# An antibody Fv against Escherichia coli CyaY

The target was CyaY, an iron-sulfur cluster assembly protein from Escherichia coli.

Target sequence: MNDSEFHRLADQLWLTIEERLDDWDGDSDIDCEINGGVLTITFENGSKIIINRQEPLHQVWLATKQGGYHFDLKGDEWICDRSGETFWDLLEQAATQQAGETVSFR

Starting Fv: VH: QVQLQQSGPRLVRPSQTLSLTCAISGDSVSKDFNLWSWIRQSPSRGLEWLGRTGYFGLWDNKYAVSVESRITVNPDTSRNQFTLQLNSVTPEDTALYYCARTEVLYISDGGFDYWGQGTLVTVSS VL: QSALTQPASVSGSPGQSITISCTGTSSNIGGGNYVHWYQQHPDKAPKVLLYEDSKRPSGVSSRFSGSKSGNTASLTISGLQAEDQADYHCQSGVGIDYLVFGGGTKLTVL

Structure prediction before any mutation:
Amino acid sequence: MNDSEFHRLADQLWLTIEERLDDWDGDSDIDCEINGGVLTITFENGSKIIINRQEPLHQVWLATKQGGYHFDLKGDEWICDRSGETFWDLLEQAATQQAGETVSFR
Amino acid sequence: QVQLQQSGPRLVRPSQTLSLTCAISGDSVSKDFNLWSWIRQSPSRGLEWLGRTGYFGLWDNKYAVSVESRITVNPDTSRNQFTLQLNSVTPEDTALYYCARTEVLYISDGGFDYWGQGTLVTVSS
Amino acid sequence: QSALTQPASVSGSPGQSITISCTGTSSNIGGGNYVHWYQQHPDKAPKVLLYEDSKRPSGVSSRFSGSKSGNTASLTISGLQAEDQADYHCQSGVGIDYLVFGGGTKLTVL
Repeated sequence: MNDSEFHRLADQLWLTIEERLDDWDGDSDIDCEINGGVLTITFENGSKIIINRQEPLHQVWLATKQGGYHFDLKGDEWICDRSGETFWDLLEQAATQQAGETVSFR
Repeated sequence: QVQLQQSGPRLVRPSQTLSLTCAISGDSVSKDFNLWSWIRQSPSRGLEWLGRTGYFGLWDNKYAVSVESRITVNPDTSRNQFTLQLNSVTPEDTALYYCARTEVLYISDGGFDYWGQGTLVTVSS
Repeated sequence: QSALTQPASVSGSPGQSITISCTGTSSNIGGGNYVHWYQQHPDKAPKVLLYEDSKRPSGVSSRFSGSKSGNTASLTISGLQAEDQADYHCQSGVGIDYLVFGGGTKLTVL
């Protein structure tokens, strides 16, 4: 995967997250901002999730109250380089905990 | 350069409260996803993580089970520092105390990239 | 009662290679959690030597390398030098909290 392909796939990931949160209709407020390529999710209690990209590594990085995670693209999925869990599973687990209600991005 | 500078008394009597301060330069105590920990070292127990404060859009504190009933770690954003308070100390709390930083996004499982200089605290009568 | 087991001491001569082991459990190292290594010279604070099993911070010599298999992580120092004489600590945990250290290893360079 070259740098241009990584950018496109990461941009697609960012867009998916942004669109899901723009359509969010749960009980609590969830806000999403993209600034300088960094995606920040802010929950009603004020807590955050930060999603960033590491271009030299072709990785997506996720920081949550539960921990930090680094993901490689394996086939069609972003896979954590230490646990083998998917990006969506880890994001949904952290977002659900920080929102205090079930949050799904799929 | 990030620097952590510790201060506080080196002698504390049993049953009193041990209080230490860690001043931060080159970084902010309130930076998102930075954790600020206290760690102590003794010949009998080696290095022991005590607890931390961290800002995730709100402040969140976590403490080791062994001390959780006696410990408080607090940020002070106006002075760009954080503190340790350990209540009801005994001679077993005699140790070399360190403050340390974790940057969650960069070191994903709680590694410590910057440490304070250490403060030897003796608990005795 | 360290959660991670290290040998209390190791020794080597200049130019040799030595390895320091760090053995945990399935709940920490064996569960896929990272291991970090710290070097501590006498009367100094620990300094991060390796992070995330094998990554070197800027300024750390390539003579230091790390590996992990099962419940055990290893720090290898090749081309041993007098200034490598220090205490070495491993550290792991579960996520970013409830962190545990090994008991430490004193390296003597003879």

Binder residues are marked HC (heavy chain) or LC (light chain), and unmarked residues belong to CyaY. Numbering runs sequentially along each chain. All structures and changes in binding were predicted computationally, with no laboratory measurement.

The starting Fv lay across several strands and their adjoining loops. HC Phe33 rested against Lys48, Ile50, Ala63 and Thr64, while HC Phe56 formed a backbone-to-backbone hydrogen bond with Lys48. HC Asp32, HC Asp60 and HC Asp109 made salt bridges to Lys48, Lys65 and Arg82, respectively. CDR-H3 also reached Trp61, Gly67 and Gly68, and LC Tyr34 met Asp81 and Arg82.

## HC F56L + HC S108A + LC N28D

HC Phe56 lay against Lys65 and HC Ser108 against Gly68, whereas LC Asn28 had no stable partner. The mutant came out level with the starting design, which remained the incumbent. HC Leu56 preserved the Lys65 contact and the backbone bond to Lys48, suggesting that a ring was dispensable there. HC Ala108 lost contact with Gly68.

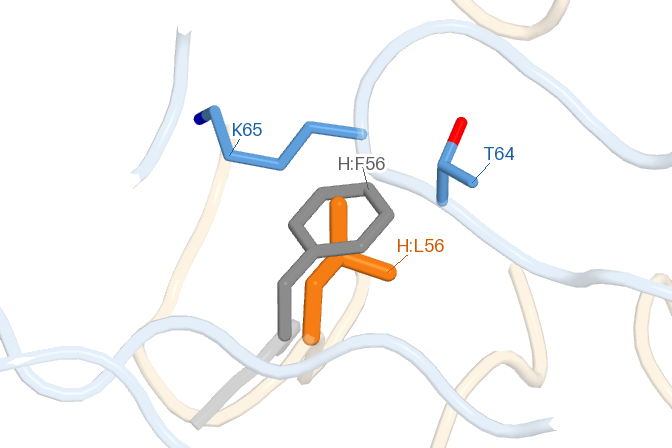
HC F56L beside Thr64 and Lys65, with the old side chain gray, the new one orange and target residues blue. Dashes in these pictures mark polar contacts in a single prediction; a bond that most other predictions lack is treated as absent in the text.

## HC F33L + HC L105F + HC Y106F

HC Phe33 stretched from Lys48 to Thr64, HC Leu105 touched Trp61, Ala63 and His70, and HC Tyr106 leaned on Trp61. These replacements were expected to reduce affinity sharply. HC Leu33 no longer reached Lys48 or Thr64, and HC Phe106 only grazed Trp61. New contacts from HC Phe105 to Ile50 and Asn52 apparently could not compensate.

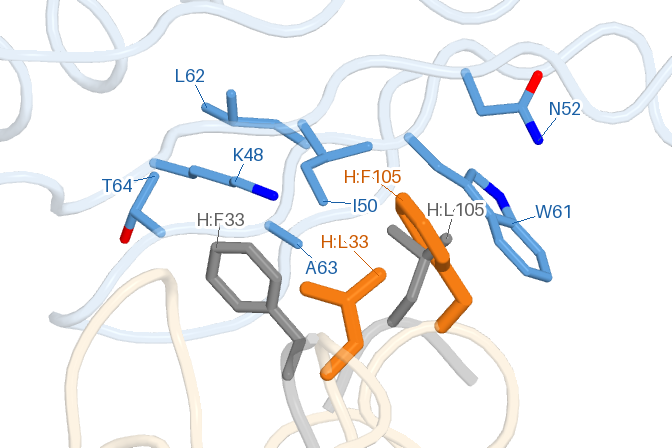
HC F33L and HC L105F among Lys48, Ile50, Trp61 and Ala63.

## HC D32L + HC D60S + HC V104F

The two aspartates had paired with Lys48 and Lys65, and HC Val104 touched Gly67. This mutant came out ahead in the prediction and became the incumbent. Both salt bridges disappeared, as did the contacts of HC Leu105, while HC Phe104 stayed on Gly67. HC Leu32 now covered Ile50 as well as Lys48. Nonpolar packing against isoleucine and the lysine's hydrocarbon stem may have helped, although no replacement was tested alone.

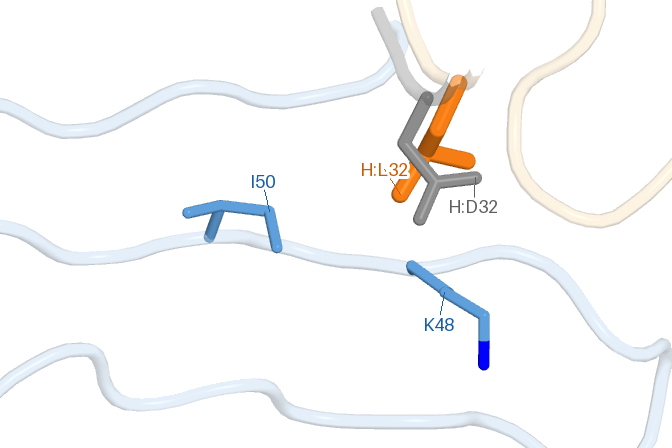
HC D32L beside Lys48 and Ile50.

## HC F33L + HC F104P

HC Phe33 still covered its strand patch, and HC Phe104 sat on Gly67. The pair fell far behind the incumbent in the prediction. HC Leu33 again missed Lys48 and Thr64, and HC Pro104 merely brushed Gly68. Leucine was probably too small for position 33, though proline may have shared the blame.

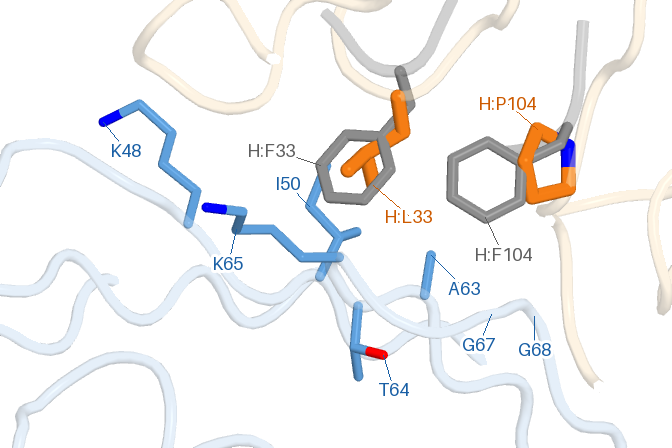
HC F33L and HC F104P with Lys48, Ile50, Thr64, Gly67 and Gly68.

## HC F56W + LC I96Q

HC Phe56 engaged Lys48 and Lys65, while LC Ile96 touched Gly67. A large reduction in affinity was predicted. HC Trp56 retained the old contacts, and LC Gln96 hydrogen-bonded to the Lys65 backbone. HC Leu58 shifted from Ser47 to Gly46, hinting that the larger ring disturbed CDR-H2.

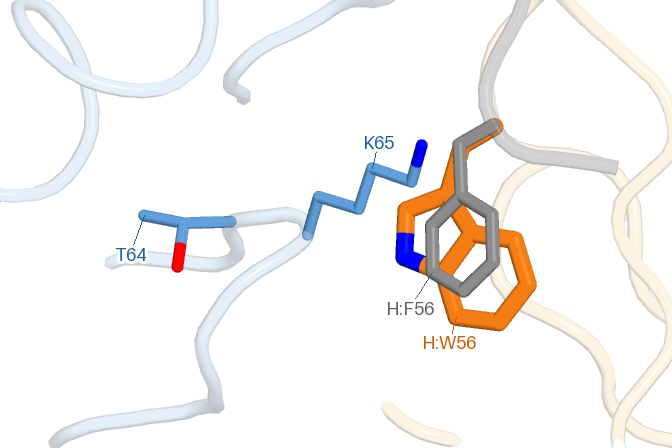
HC F56W beside Thr64 and Lys65.

## HC F56W + LC K55T

The same replacement beside Lys65 was combined with one at LC Lys55, which skimmed His70. This mutant also came out far behind. HC Trp56 reached Ser47, HC Leu58 lost Asn45 and Ser47, and HC Phe33 lost Thr64. LC Thr55 found no lasting partner. Crowding by the indole was again a plausible cause.

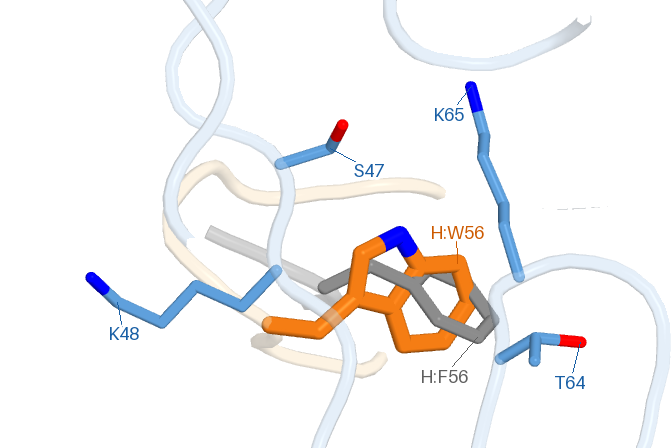
HC F56W with Ser47, Lys48, Thr64 and Lys65.

## HC S60D + HC Y106K

HC Ser60 scarcely reached Lys65, and HC Tyr106 now only brushed Asn52 and Trp61. The pair was expected to enhance affinity slightly and was carried forward. Restored HC Asp60 regained its salt bridge to Lys65, whereas HC Lys106 made no persistent contact. The recovered charge pair was the likelier explanation, though it was not isolated.

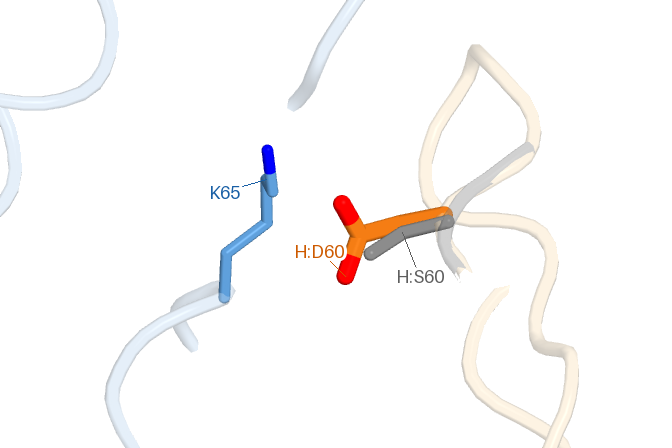
HC S60D beside Lys65.

## HC L58Y + HC D109H + LC G32E

HC Leu58 lay against Asn45 and Ser47, while Arg82 received a salt bridge from HC Asp109 and a backbone hydrogen bond from LC Gly32. Predicted affinity dropped steeply. HC Tyr58 hydrogen-bonded to Lys65, and HC His109 to Gly68 and Arg82, but the salt bridge was gone. LC Glu32 also approached Glu85, and HC Lys62 approached Lys65. Poorer charge matching probably outweighed the added bonds.

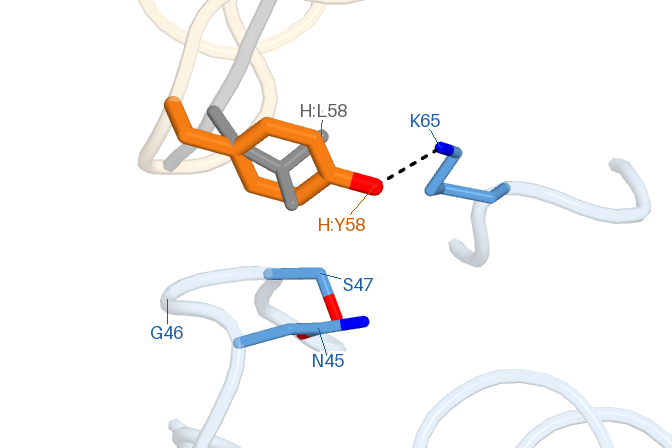
HC L58Y among Asn45, Gly46, Ser47 and Lys65.

## HC D60R + LC Y34S + LC E52L

HC Asp60 paired with Lys65, LC Tyr34 bonded to His70 and leaned on Arg82, and LC Glu52 grazed His70. The prediction placed this mutant far behind. HC Arg60 bonded to the Lys65 backbone, and LC Leu52 met Arg82, which LC Ser34 hardly reached. Losing the salt bridge, the tyrosine's contacts or both could account for the result.

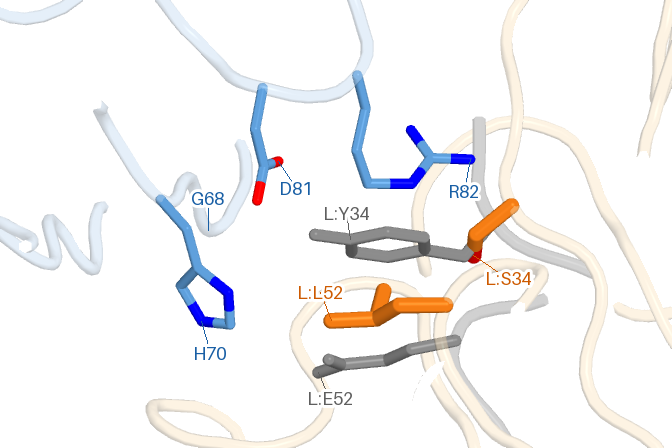
LC Y34S and LC E52L near His70, Asp81 and Arg82.

## HC F104I + LC G95N + LC Y98N

HC Phe104 covered Gly67 and Gly68, LC Gly95 skimmed Gln66, and LC Tyr98 had no regular partner. The mutant edged ahead in the prediction and became the incumbent. The new side chains touched CyaY lightly at most, but HC Ser108 settled against Gly68 and His70, and LC Ile96 against Gln66. Any benefit was therefore probably indirect.

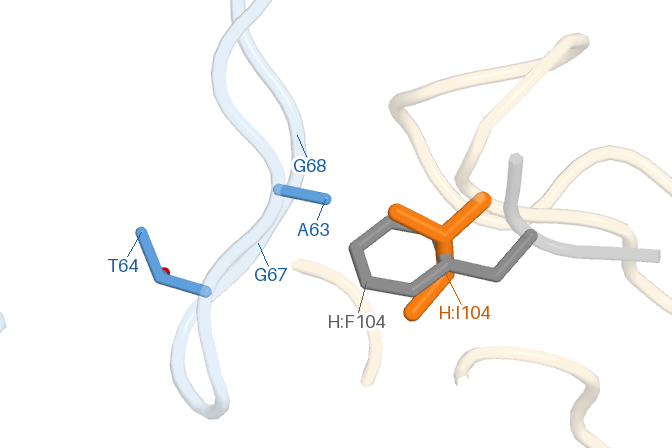
HC F104I near Ala63, Gly67 and Gly68.

## HC L32Y + HC F56W

HC Leu32 rested on Lys48 and Ile50, and HC Phe56 on Lys65. Enlarging both was expected to reduce affinity greatly. Each kept its partners, and HC Trp56 added a hydrogen bond to the Thr64 backbone. However, HC Leu58 lost Asn45 and Ser47. That Ser47 contact had vanished in every mutant bearing HC Trp56, strengthening the case for crowding.

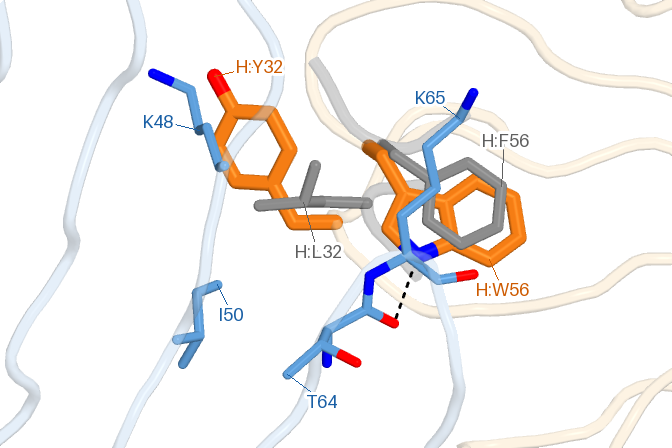
HC L32Y and HC F56W with Lys48, Ile50, Thor64 and Lys65.

## HC F33K + HC L105W + LC G31S

HC Phe33 occupied the patch around Ile50, HC Leu105 touched Ala63, and LC Gly31 brushed Arg82. The mutant trailed the incumbent by a wide predicted margin. HC Trp105 spread over Ile50, Asn52, Trp61 and Ala63, but neither HC Lys33 nor LC Ser31 held a contact. A positive charge was presumably ill suited to a largely nonpolar site beside Lys48.

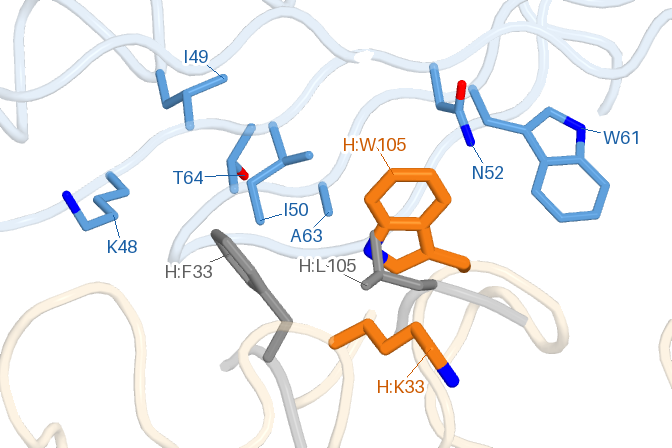
HC F33K and HC L105W among Lys48, Ile50, Asn52, Trp61 and Ala63.

## HC F33W + HC I104Y + HC L105I

HC Phe33 and HC Leu105 shared Ala63, while HC Ile104 lightly touched Ala63, Gly67 and Gly68. A large loss of affinity was predicted. HC Trp33 exchanged Lys48 for Lys65, HC Tyr104 bonded to the backbone of Thr64, Gly67 and Gly68, and HC Ile105 met Trp61. The larger rings may have displaced their neighbors, since HC Leu58 lost Ser47 and HC Ser108 lost His70.

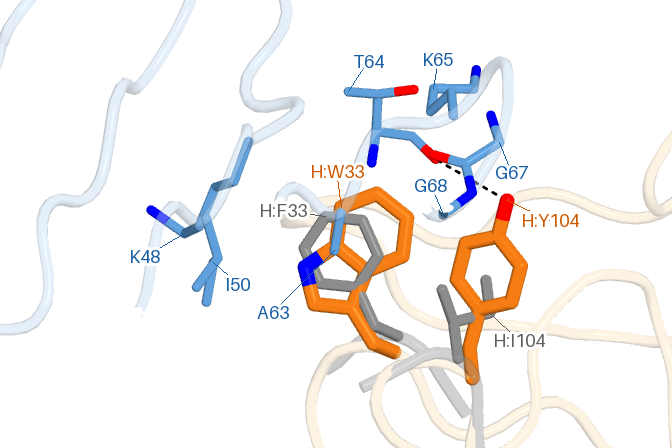
HC F33W and HC I104Y with Lys48, Thr64, Lys65, Gly67 and Gly68.

## HC I104V + HC L105P + HC I107Y

HC Ile104 grazed Ala63, HC Leu105 rested on it, and HC Ile107 lacked a stable partner. Predicted affinity was essentially unchanged, so the incumbent stayed. HC Val104 met Ala63, and HC Pro105 reached Trp61, Leu62, Ala63 and Gly68 while bonding through its backbone to His70. HC Tyr107 remained unengaged. The contacts did not explain the lack of gain.

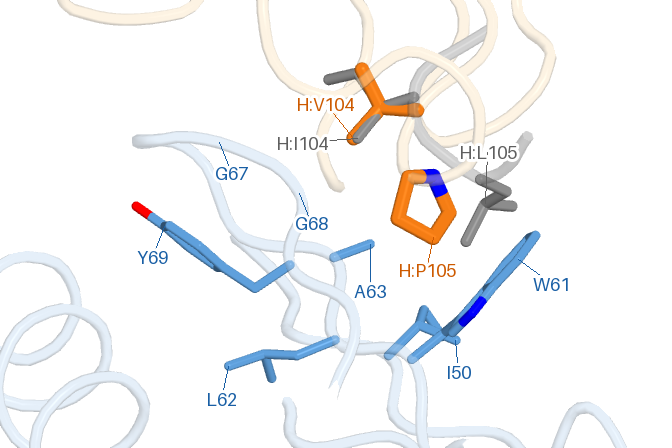
HC I104V and HC L105P near Trp61, Leu62, Ala63 and Gly68.

## The final design

The best design carried HC D32L + HC V104I + HC Y106K + LC G95N + LC Y98N. It came out far ahead of the start in the prediction, with a confidently modelled interface.

Final Fv: VH: QVQLQQSGPRLVRPSQTLSLTCAISGDSVSKLFNLWSWIRQSPSRGLEWLGRTGYFGLWDNKYAVSVESRITVNPDTSRNQFTLQLNSVTPEDTALYYCARTEILKISDGGFDYWGQGTLVTVSS VL: QSALTQPASVSGSPGQSITISCTGTSSNIGGGNYVHWYQQHPDKAPKVLLYEDSKRPSGVSSRFSGSKSGNTASLTISGLQAEDQADYHCQSGVNIDNLVFGGGTKLTVL

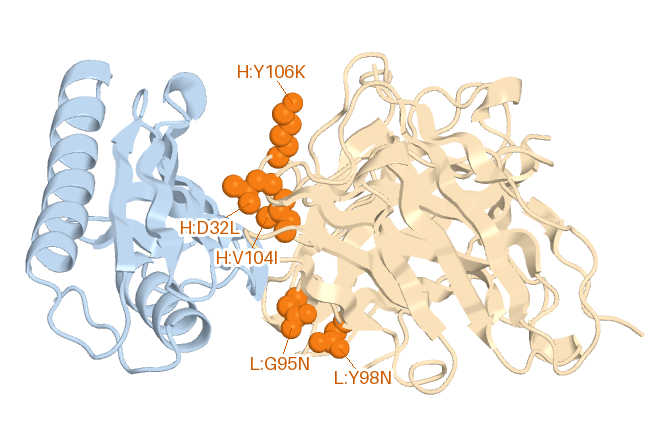
The final complex, with CyaY pale blue, the Fv pale orange and side chains that differ from the start as orange spheres.

## What CyaY wants from a binder

The predictions favored nonpolar cover over Lys48, Ile50, Ala63 and Thr64, supplied by HC Leu32 and HC Phe33. Beside this patch, they favored phenylalanine or leucine at HC position 56, with its backbone bonded to Lys48, and HC Leu58 against Ser47. On the target's loops, they favored HC Asp60 opposite Lys65, and HC Asp109 and LC Tyr34 at Arg82. HC position 104 accommodated valine, isoleucine or phenylalanine.

Because the replacements came in groups, these preferences remain inferences. The clearest choices to avoid were leucine, lysine or tryptophan at HC position 33, tryptophan at HC position 56, and like charges facing each other. Extra contacts elsewhere did not rescue predicted affinity in any mutant with those features.